# Fitting a minibinder to a charged helical surface

How can a small protein grip a surface crowded with flexible, positively charged side chains? This site, on an archaeal Toprim domain-containing protein, mixes lysines and arginines with a helical stretch of glycine, valine and serine. Carboxylates can pair with the charges, but water competes for them, while the small residues offer a shallow surface that calls for a close fit.

Target sequence: MELETVEEWALSLAASKLPVIVEGKRDVSSLKELGVEHVFCLNKEPLYKVIETMASHSKKVVLLTDFDKEGKKLYGVLSSGLSRHGVVVDRFYREWLQKNTEASTIEGLKAT

Starting minibinder: QEYEEAKELLSRGLEIAEELLKRDPDDEEVKEAYGMFLYYYGFKDEAVYEFEKGGDEELYEEMEKESAKLIKNEKFKEILRKLEEKLAQ

Modelled complex:
């Protein structure tokens, strides 16, 4: 399915059944308003704990950290840790947002 | 050069920490070292990816700066040496 809108993106993500990891509770709320229900936030937990928890429950996840410099660093940390525990980190949904929206945060998707 | 040397050291540190955490999953000292190694390792990977994908020069330059500092950081080398000793026990 070709994705043209954030609404179509959200429907596709929801249909995938993939767990989605975001930085904070406001990001969770934003995605749930778009119909994406399998969303988990980092909530300032130690990263090794998040990685172990996700690895025990899933073999593939979507990781949606913010798109600024710090969010890209965090993405690298989490994706590397998850991959080292055998979890595939999907890049499609994140990169679609980077390419097709001007949002700098997941919370900011509502303004588009 | 320096980013490649940093990557090798970080990869070694991650392997050691992962093995030690299999032995004792509650070892707080090893958990802390793991987090530090993973931070630098993951940053390096993502900085390279973002540079090659879209030319994010600022992120890449920061990664190079941090790699050079890490290689020269005696506390980093001490932590790695300490974990190697613990692994040998």
């Amino acid at each position: 399915m070709e994705l043209e809108t954030v609404e179509e993106w959200a429907l596709s993500l929801a249909a995938s059944k993939l767990p989605v990891i975001v930085e904070g509770k406001r990001d969770v709320s934003s995605l749930k308003e778009l119909g994406v229900e399998h969303v988990f936030c980092l909530n300032k937990e130690p990263l090794y704990k998040v990685i172990e928890t996700m690895a025990s429950h899933s073999k593939k996840v979507v990781l949606l950290t913010d798109f600024d410099k710090e969010g890209k660093k965090l993405y690298g940390v989490l994706s590397s840790g998850l991959s080292r525990h055998g979890v595939v980190v999907d890049r499609f949904y994140r990169e679609w947002l980077q390419k097709n929206t001007e949002a700098s945060t997941i919370e900011g998707l509502k303004a588009t | 050069q320096e980013y490649e040397e940093a990557k090798e050291l970080l990869s070694r540190g991650l392997e050691i920490a992962e093995e030690l955490l299999k032995r004792d999953p509650d070892d707080e000292e090893v958990k802390e070292a793991y987090g530090m190694f993973l931070y630098y390792y993951g940053f390096k990977d993502e900085a390279v990816y973002e540079f090659e994908k879209g030319g994010d020069e600022e992120l890449y330059e920061e990664m190079e700066k941090e790699s050079a500092k890490l290689i020269k950081n005696e506390k980093f080398k001490e932590i790695l040496r300490k974990l190697e000793e613990k692994l040998a026990q």

All structures and binding effects here come from computation, with nothing measured at the bench.

The binder's second helix supplies most of the starting interface, with its first and third helices contributing too. Each design makes one or more swaps in the working design, the best so far, and is compared with it.

## Along the first and second helices

What happens on changing the binder's glycine 54 to phenylalanine, late in helix 2?

Result: The design ranks far worse. Gly54 has no consistent target contact, and with the ring added the binder cannot be placed reliably, so contacts do not explain the loss. Glycine stays.

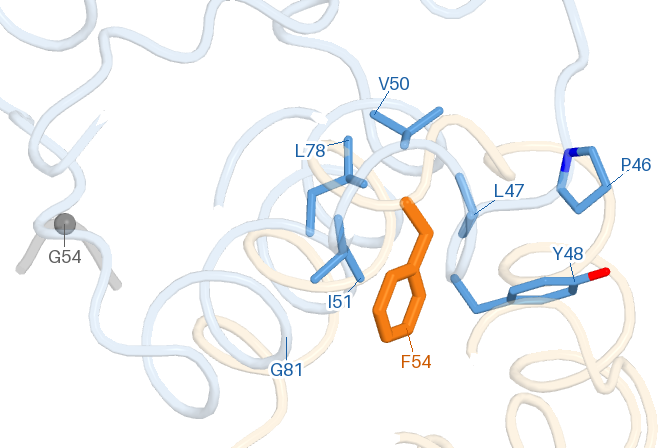
Glycine 54 to phenylalanine, overlaid on the earlier pose, with the old side chain gray, the new one orange and target residues, including Tyr48, Ile51 and Leu78, blue. In every panel, a dashed line is a polar contact in that particular model; the text goes by what most predictions agree on, which may be fewer bonds.

How does glutamate 18 to asparagine, in helix 1, fare?

Result: The swap is expected to hurt and is dropped. Glu18 forms a salt bridge with target Arg84, whereas the shorter, neutral Asn18 only grazes target His85. Losing the charge pair is the likely cost.

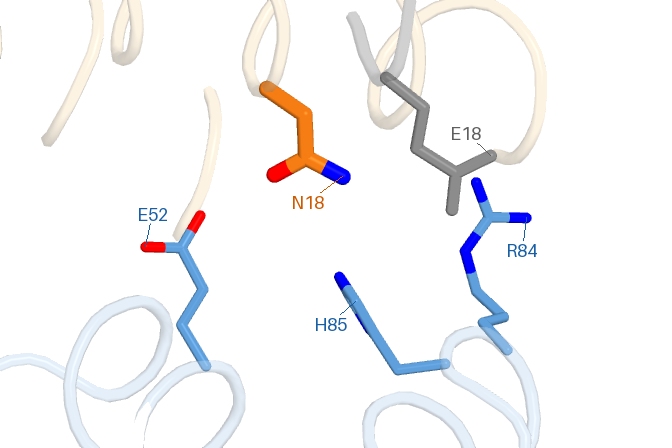
Glutamate 18 to asparagine, with target Glu52, Arg84 and His85.

What does leucine 38 to phenylalanine do in helix 2?

Result: It brings a large predicted loss. Leu38 rests against target Val77, Ser80 and Gly81, while the variant has no dependable pose. A broad, rigid ring may fit this shallow patch poorly. Leucine remains.

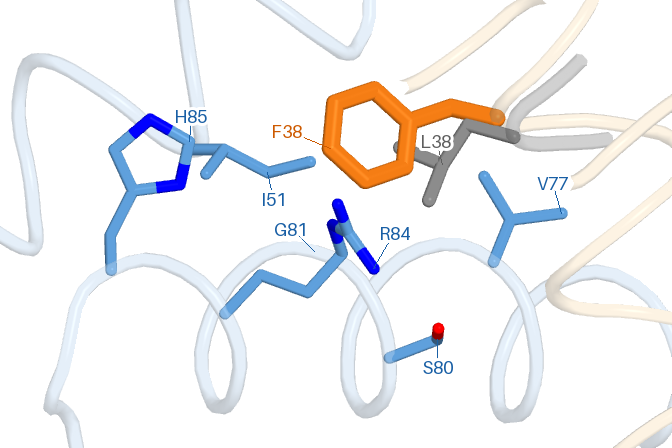
Leucine 38 to phenylalanine, with target Val77, Ser80 and Gly81.

What about phenylalanine 43 to arginine together with aspartate 45 to isoleucine, both in helix 2?

Result: The pair ranks worse and is set aside. Phe43 lies against target Lys73, but Arg43 finds no lasting partner. Asp45 skims target Ser80, and Ile45 only brushes Ser80 and Arg91. Binder Tyr39 gains packing with Lys73, while packing with target Tyr48, Gly76 and Lys72 is lost at binder Lys31, Glu46 and Glu50, respectively. Arginine may be unwelcome among lysines, though neither swap can be blamed alone.

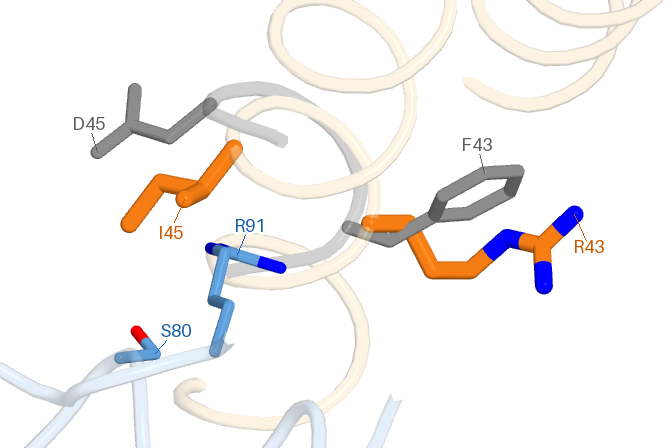
Phenylalanine 43 to arginine and aspartate 45 to isoleucine, with target Ser80 and Arg91 and the old binder overlaid on the new pose.

How does leucine 38 to serine compare?

Result: It is expected to reduce affinity, so leucine stays. Packing across target Val77, Ser80 and Gly81 shrinks to a glancing touch on Val77. Small, polar serine probably leaves exposed the surface that leucine shields from water.

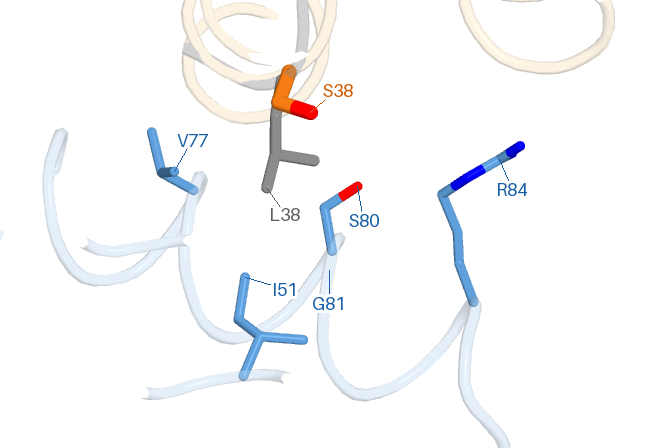
Leucine 38 to serine, with target Val77, Ser80 and Gly81.

What follows from tyrosine 39 to lysine plus lysine 53 to glutamate, both in helix 2?

Result: A predicted gain brings both swaps into the working design. Lys39 leans on target Val77 as tyrosine does, presumably through its hydrocarbon stem. Lys53's salt bridge to target Glu95 and hydrogen bond to Gln98 disappear, and Glu53 makes no regular contact in their place. These contacts do not explain the gain, and neither swap earns separate credit.

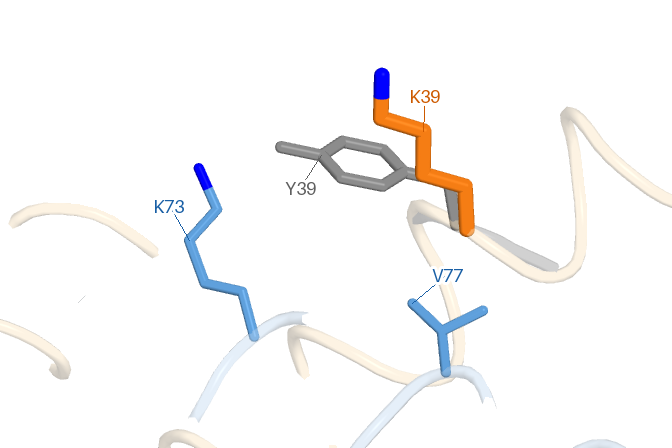
Tyrosine 39 to lysine, with target Lys73 and Val77.

## The third helix and the nearby turns of the second

What is the effect of leucine 59 to isoleucine, in helix 3?

Result: The swap is predicted to destabilize the complex greatly and is discarded. Leu59 nestles against target Lys69 and Lys72. Ile59 keeps only Lys72, and binder Glu62 also loses its packing with Lys69. The isomers are equal in size, so branching nearer the backbone may spoil the fit.

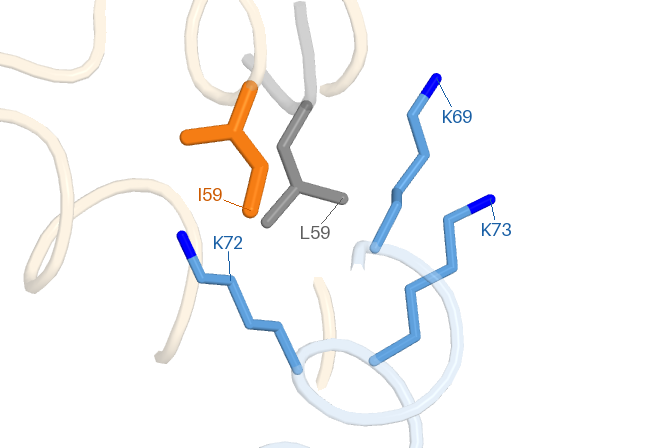
Leucine 59 to isoleucine, with target Lys69, Lys72 and Lys73.

Where does tyrosine 49 to methionine, in helix 2, leave the design?

Result: It ranks far worse, and tyrosine stays. Tyr49 lies against target Arg91 and Glu95 and hydrogen-bonds to the latter. Methionine has neither a flat ring nor a hydroxyl, a plausible reason for the loss, although the variant's pose is too uncertain to inspect.

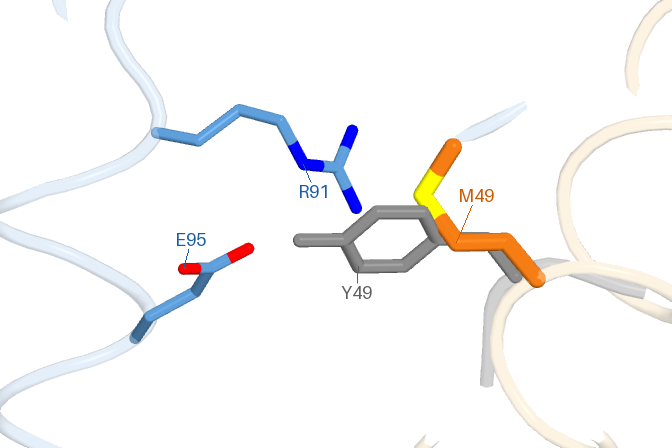
Tyrosine 49 to methionine, with target Arg91 and Glu95.

What comes of glutamate 62 to aspartate, in helix 3?

Result: Predicted binding is about the same, and glutamate is retained. Glu62 packs against target Lys69 and forms salt bridges with Lys69 and Lys73, but sits near the like charge of Glu70. Asp62 keeps only the Lys69 bridge, while binder Glu58 gains packing and a salt bridge there. The changes may balance, or these charge pairs may contribute little.

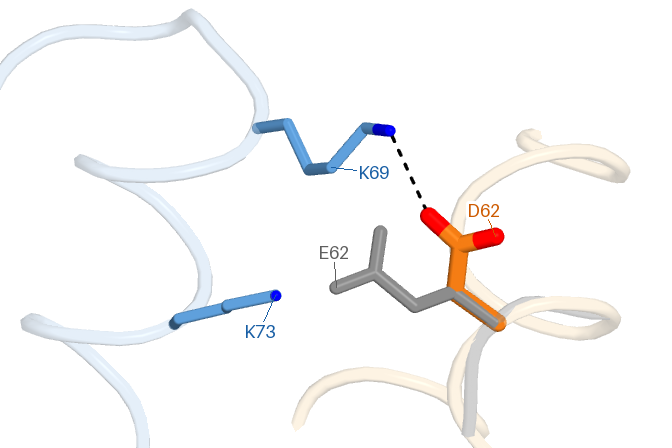
Glutamate 62 to aspartate, with target Lys69 and Lys73.

How does glycine 54 to phenylalanine fare in the present working design?

Result: Here it is expected to help, and it is carried forward. Where glycine has no settled contact, Phe54 packs against target Glu95, Gln98 and Lys99, apparently outweighing the new proximity of binder Glu53 to negatively charged Glu95. The same swap ranks far worse without Lys39 and Glu53, so its value depends on its surroundings. Removing the neighboring Lys53 may free room for the ring, but no design isolates this.

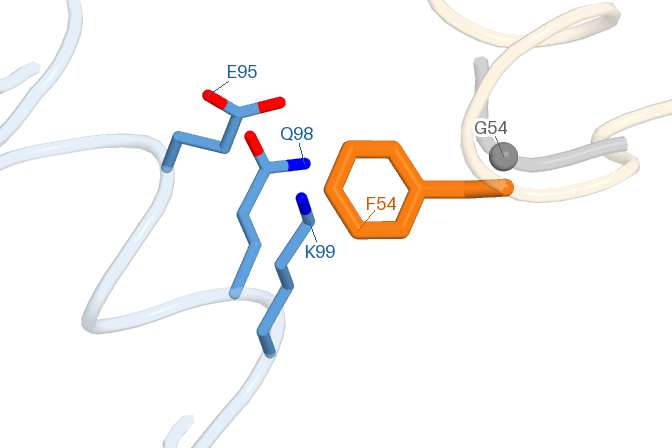
Glycine 54 to phenylalanine, with target Glu95, Gln98 and Lys99.

## Facing the target helix from Lys69 to His85

What happens with glycine 42 to asparagine and tyrosine 49 to aspartate, both in helix 2?

Result: The predicted loss is large, and neither is kept. Gly42 lightly touches target Gly76, Val77 and Ser80, while Tyr49 meets Arg91 and hydrogen-bonds to Glu95. No trustworthy pose emerges for the variant. Crowding at 42, loss of the ring at 49 or a new negative charge near Glu95 could each contribute.

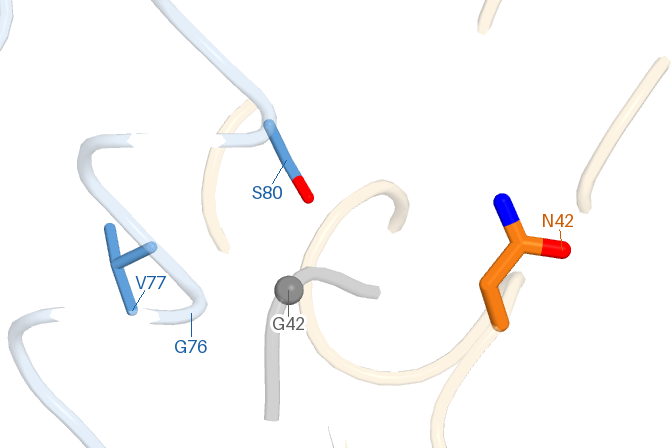
Glycine 42 to asparagine, overlaid on the earlier pose, with target Gly76, Val77 and Ser80.

How does helix 3 respond to leucine 59 to phenylalanine?

Result: The design ranks far worse, so leucine remains. Phe59 keeps leucine's contacts with target Lys69 and Lys72 and adds Lys73, but binder Tyr34 loses its packing with target His85. The larger ring may shift the binder, disturbing the other end of the interface.

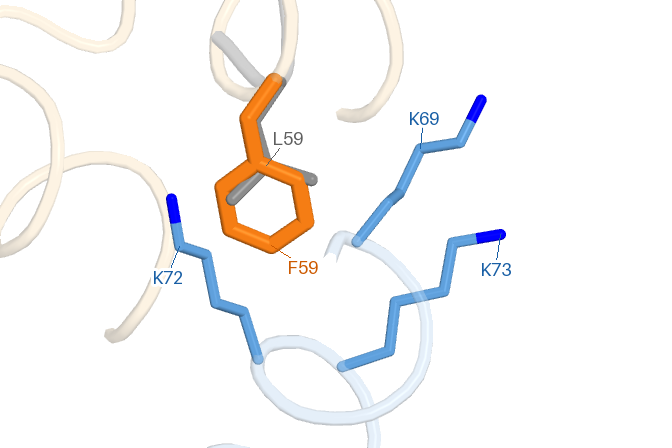
Leucine 59 to phenylalanine, with target Lys69, Lys72 and Lys73.

What does glycine 42 to tyrosine do?

Result: It is expected to reduce affinity sharply and is rejected. In place of glycine's light touch on target Gly76, Val77 and Ser80, Tyr42 packs against Ser80 and Arg84 and hydrogen-bonds to Arg84. Binder Leu38, however, loses Ser80. Glycine probably lets the helices approach more closely than a bulky residue allows.

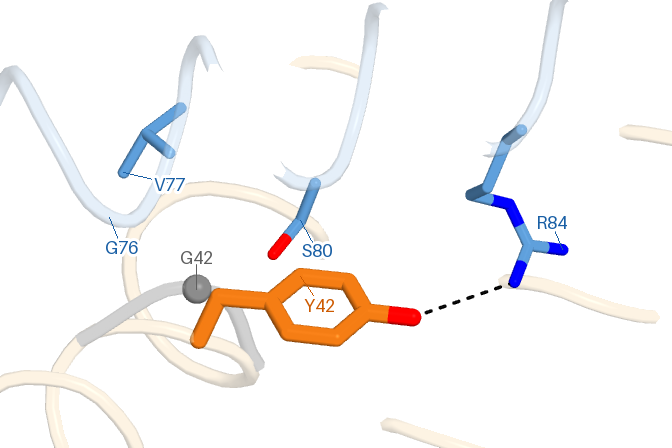
Glycine 42 to tyrosine, with target Gly76, Val77, Ser80 and Arg84.

What about glutamate 50 to aspartate, in helix 2?

Result: This swap is expected to hurt, and glutamate stays. Both acids pack against target Lys72 and form a salt bridge with it, but only Glu50 hydrogen-bonds to Gln98. The lost reach seems to matter, even though binder Leu59 picks up target Lys73.

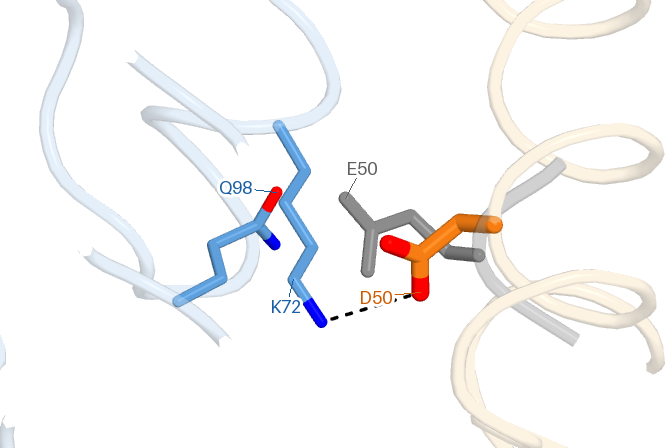
Glutamate 50 to aspartate, with target Lys72 and Gln98.

How do leucine 38 to glutamate and phenylalanine 43 to tryptophan fare together?

Result: They are predicted to destabilize the complex greatly and are dropped. Glu38 keeps target Val77 but loses Ser80 and Gly81, while Trp43 preserves the packing with Lys73. Binder Leu59 gains Lys73, and binder Tyr34 loses target His85. Burying a carboxylate at 38 may be costly, but the larger ring could share the blame.

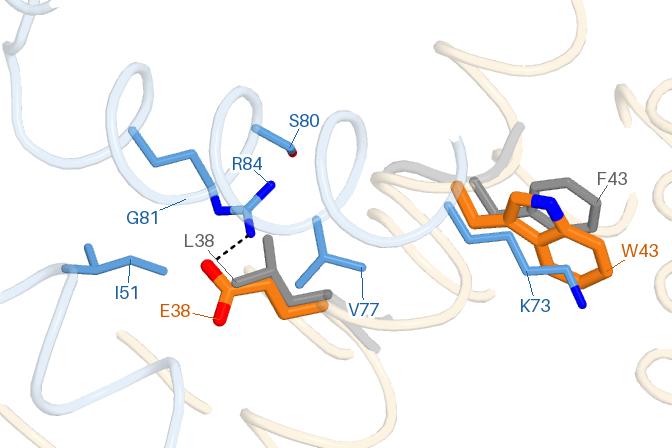
Leucine 38 to glutamate and phenylalanine 43 to tryptophan, with target Lys73, Val77, Ser80 and Gly81.

What is the outcome of leucine 38 to lysine?

Result: A large predicted loss leaves the working design unchanged. Lys38 abandons target Val77, Ser80 and Gly81 to lie against Arg84, and binder Tyr34 parts from target His85. A new salt bridge from binder Glu66 to target Lys73 does not compensate. With the other swaps at 38, this suggests a need for a medium-sized, nonpolar side chain.

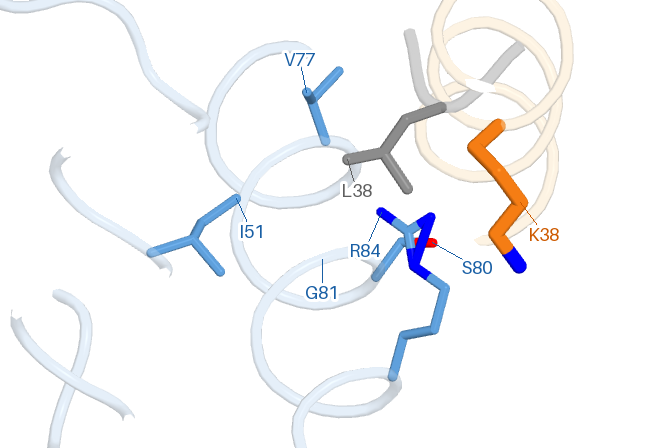
Leucine 38 to lysine, with target Val77, Ser80, Gly81 and Arg84.

## Around the edges of the interface

What follows from lysine 44 to isoleucine, in helix 2?

Result: The swap is expected to enhance affinity and joins the working design. Neither residue consistently touches the target, although binder Glu46 gains packing with target Lys72, and binder Leu59 with target Lys73. The effect appears indirect, perhaps through the binder's own packing or a lower positive charge, and the contacts do not settle the cause.

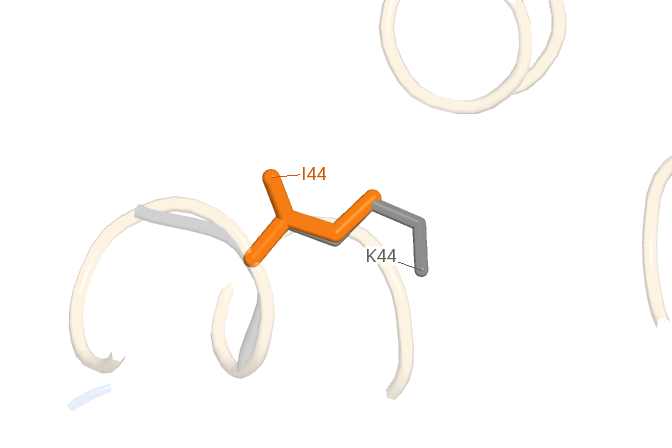
Lysine 44 to isoleucine, with no target residue near enough to draw.

How does glutamate 62 to alanine, in helix 3, compare?

Result: The ranking is essentially unchanged, and glutamate stays. Ala62 only grazes target Lys69, giving up packing there and the salt bridges to Lys69 and Lys73. Binder Leu59 also loses Lys73. Together with the aspartate design, this suggests that these bridges add little, perhaps because water satisfies the charges nearly as well.

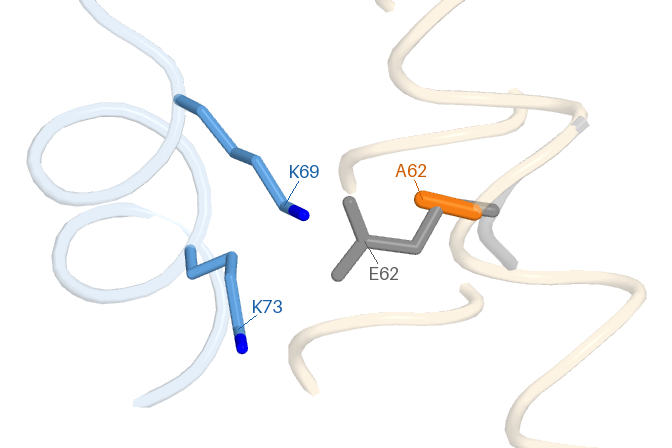
Glutamate 62 to alanine, with target Lys69 and Lys73.

## The interface as a whole

The best design ranks far better than the start and has a confidently predicted interface. It combines tyrosine 39 to lysine, lysine 44 to isoleucine, lysine 53 to glutamate and glycine 54 to phenylalanine.

Final minibinder: QEYEEAKELLSRGLEIAEELLKRDPDDEEVKEAYGMFLKYYGFIDEAVYEFEEFGDEELYEEMEKESAKLIKNEKFKEILRKLEEKLAQ

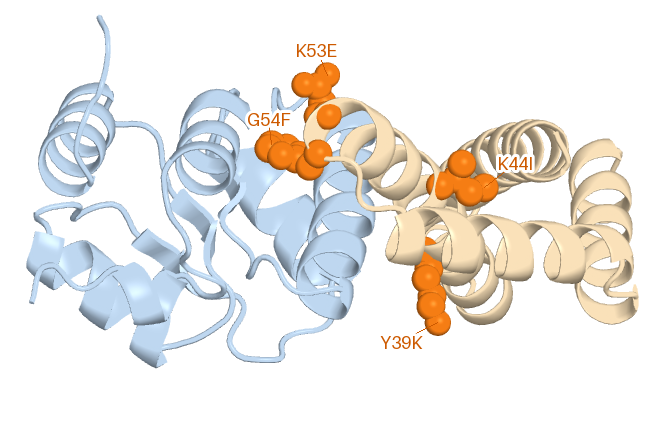
The final complex, with the target pale blue, the binder pale orange and side chains that differ from the start as orange spheres.

The predictions favor a close fit along the target helix: binder Leu38 over target Val77, Ser80 and Gly81, a tiny Gly42 where the helices meet, and binder Leu59 against the target's lysines. They favor aromatic rings at binder Tyr49, beside target Arg91 and Glu95, and at Phe54, beside target Gln98 and Lys99, the latter only in the background containing Lys39 and Glu53. Binder Phe43 and Glu46 also line the interface, but neither is tested alone. Away from direct contact, isoleucine is preferred to lysine at 44.

Among the binder's charges, the predictions favor glutamate at 18, pairing with target Arg84, and at 50, reaching target Lys72 and Gln98, while position 62 tolerates losing its charge. They argue against polar, charged or aromatic residues at 38, bulk at 42, removing the tyrosine at 49, shortening the acid at 50, and reshaping or enlarging the leucine at 59.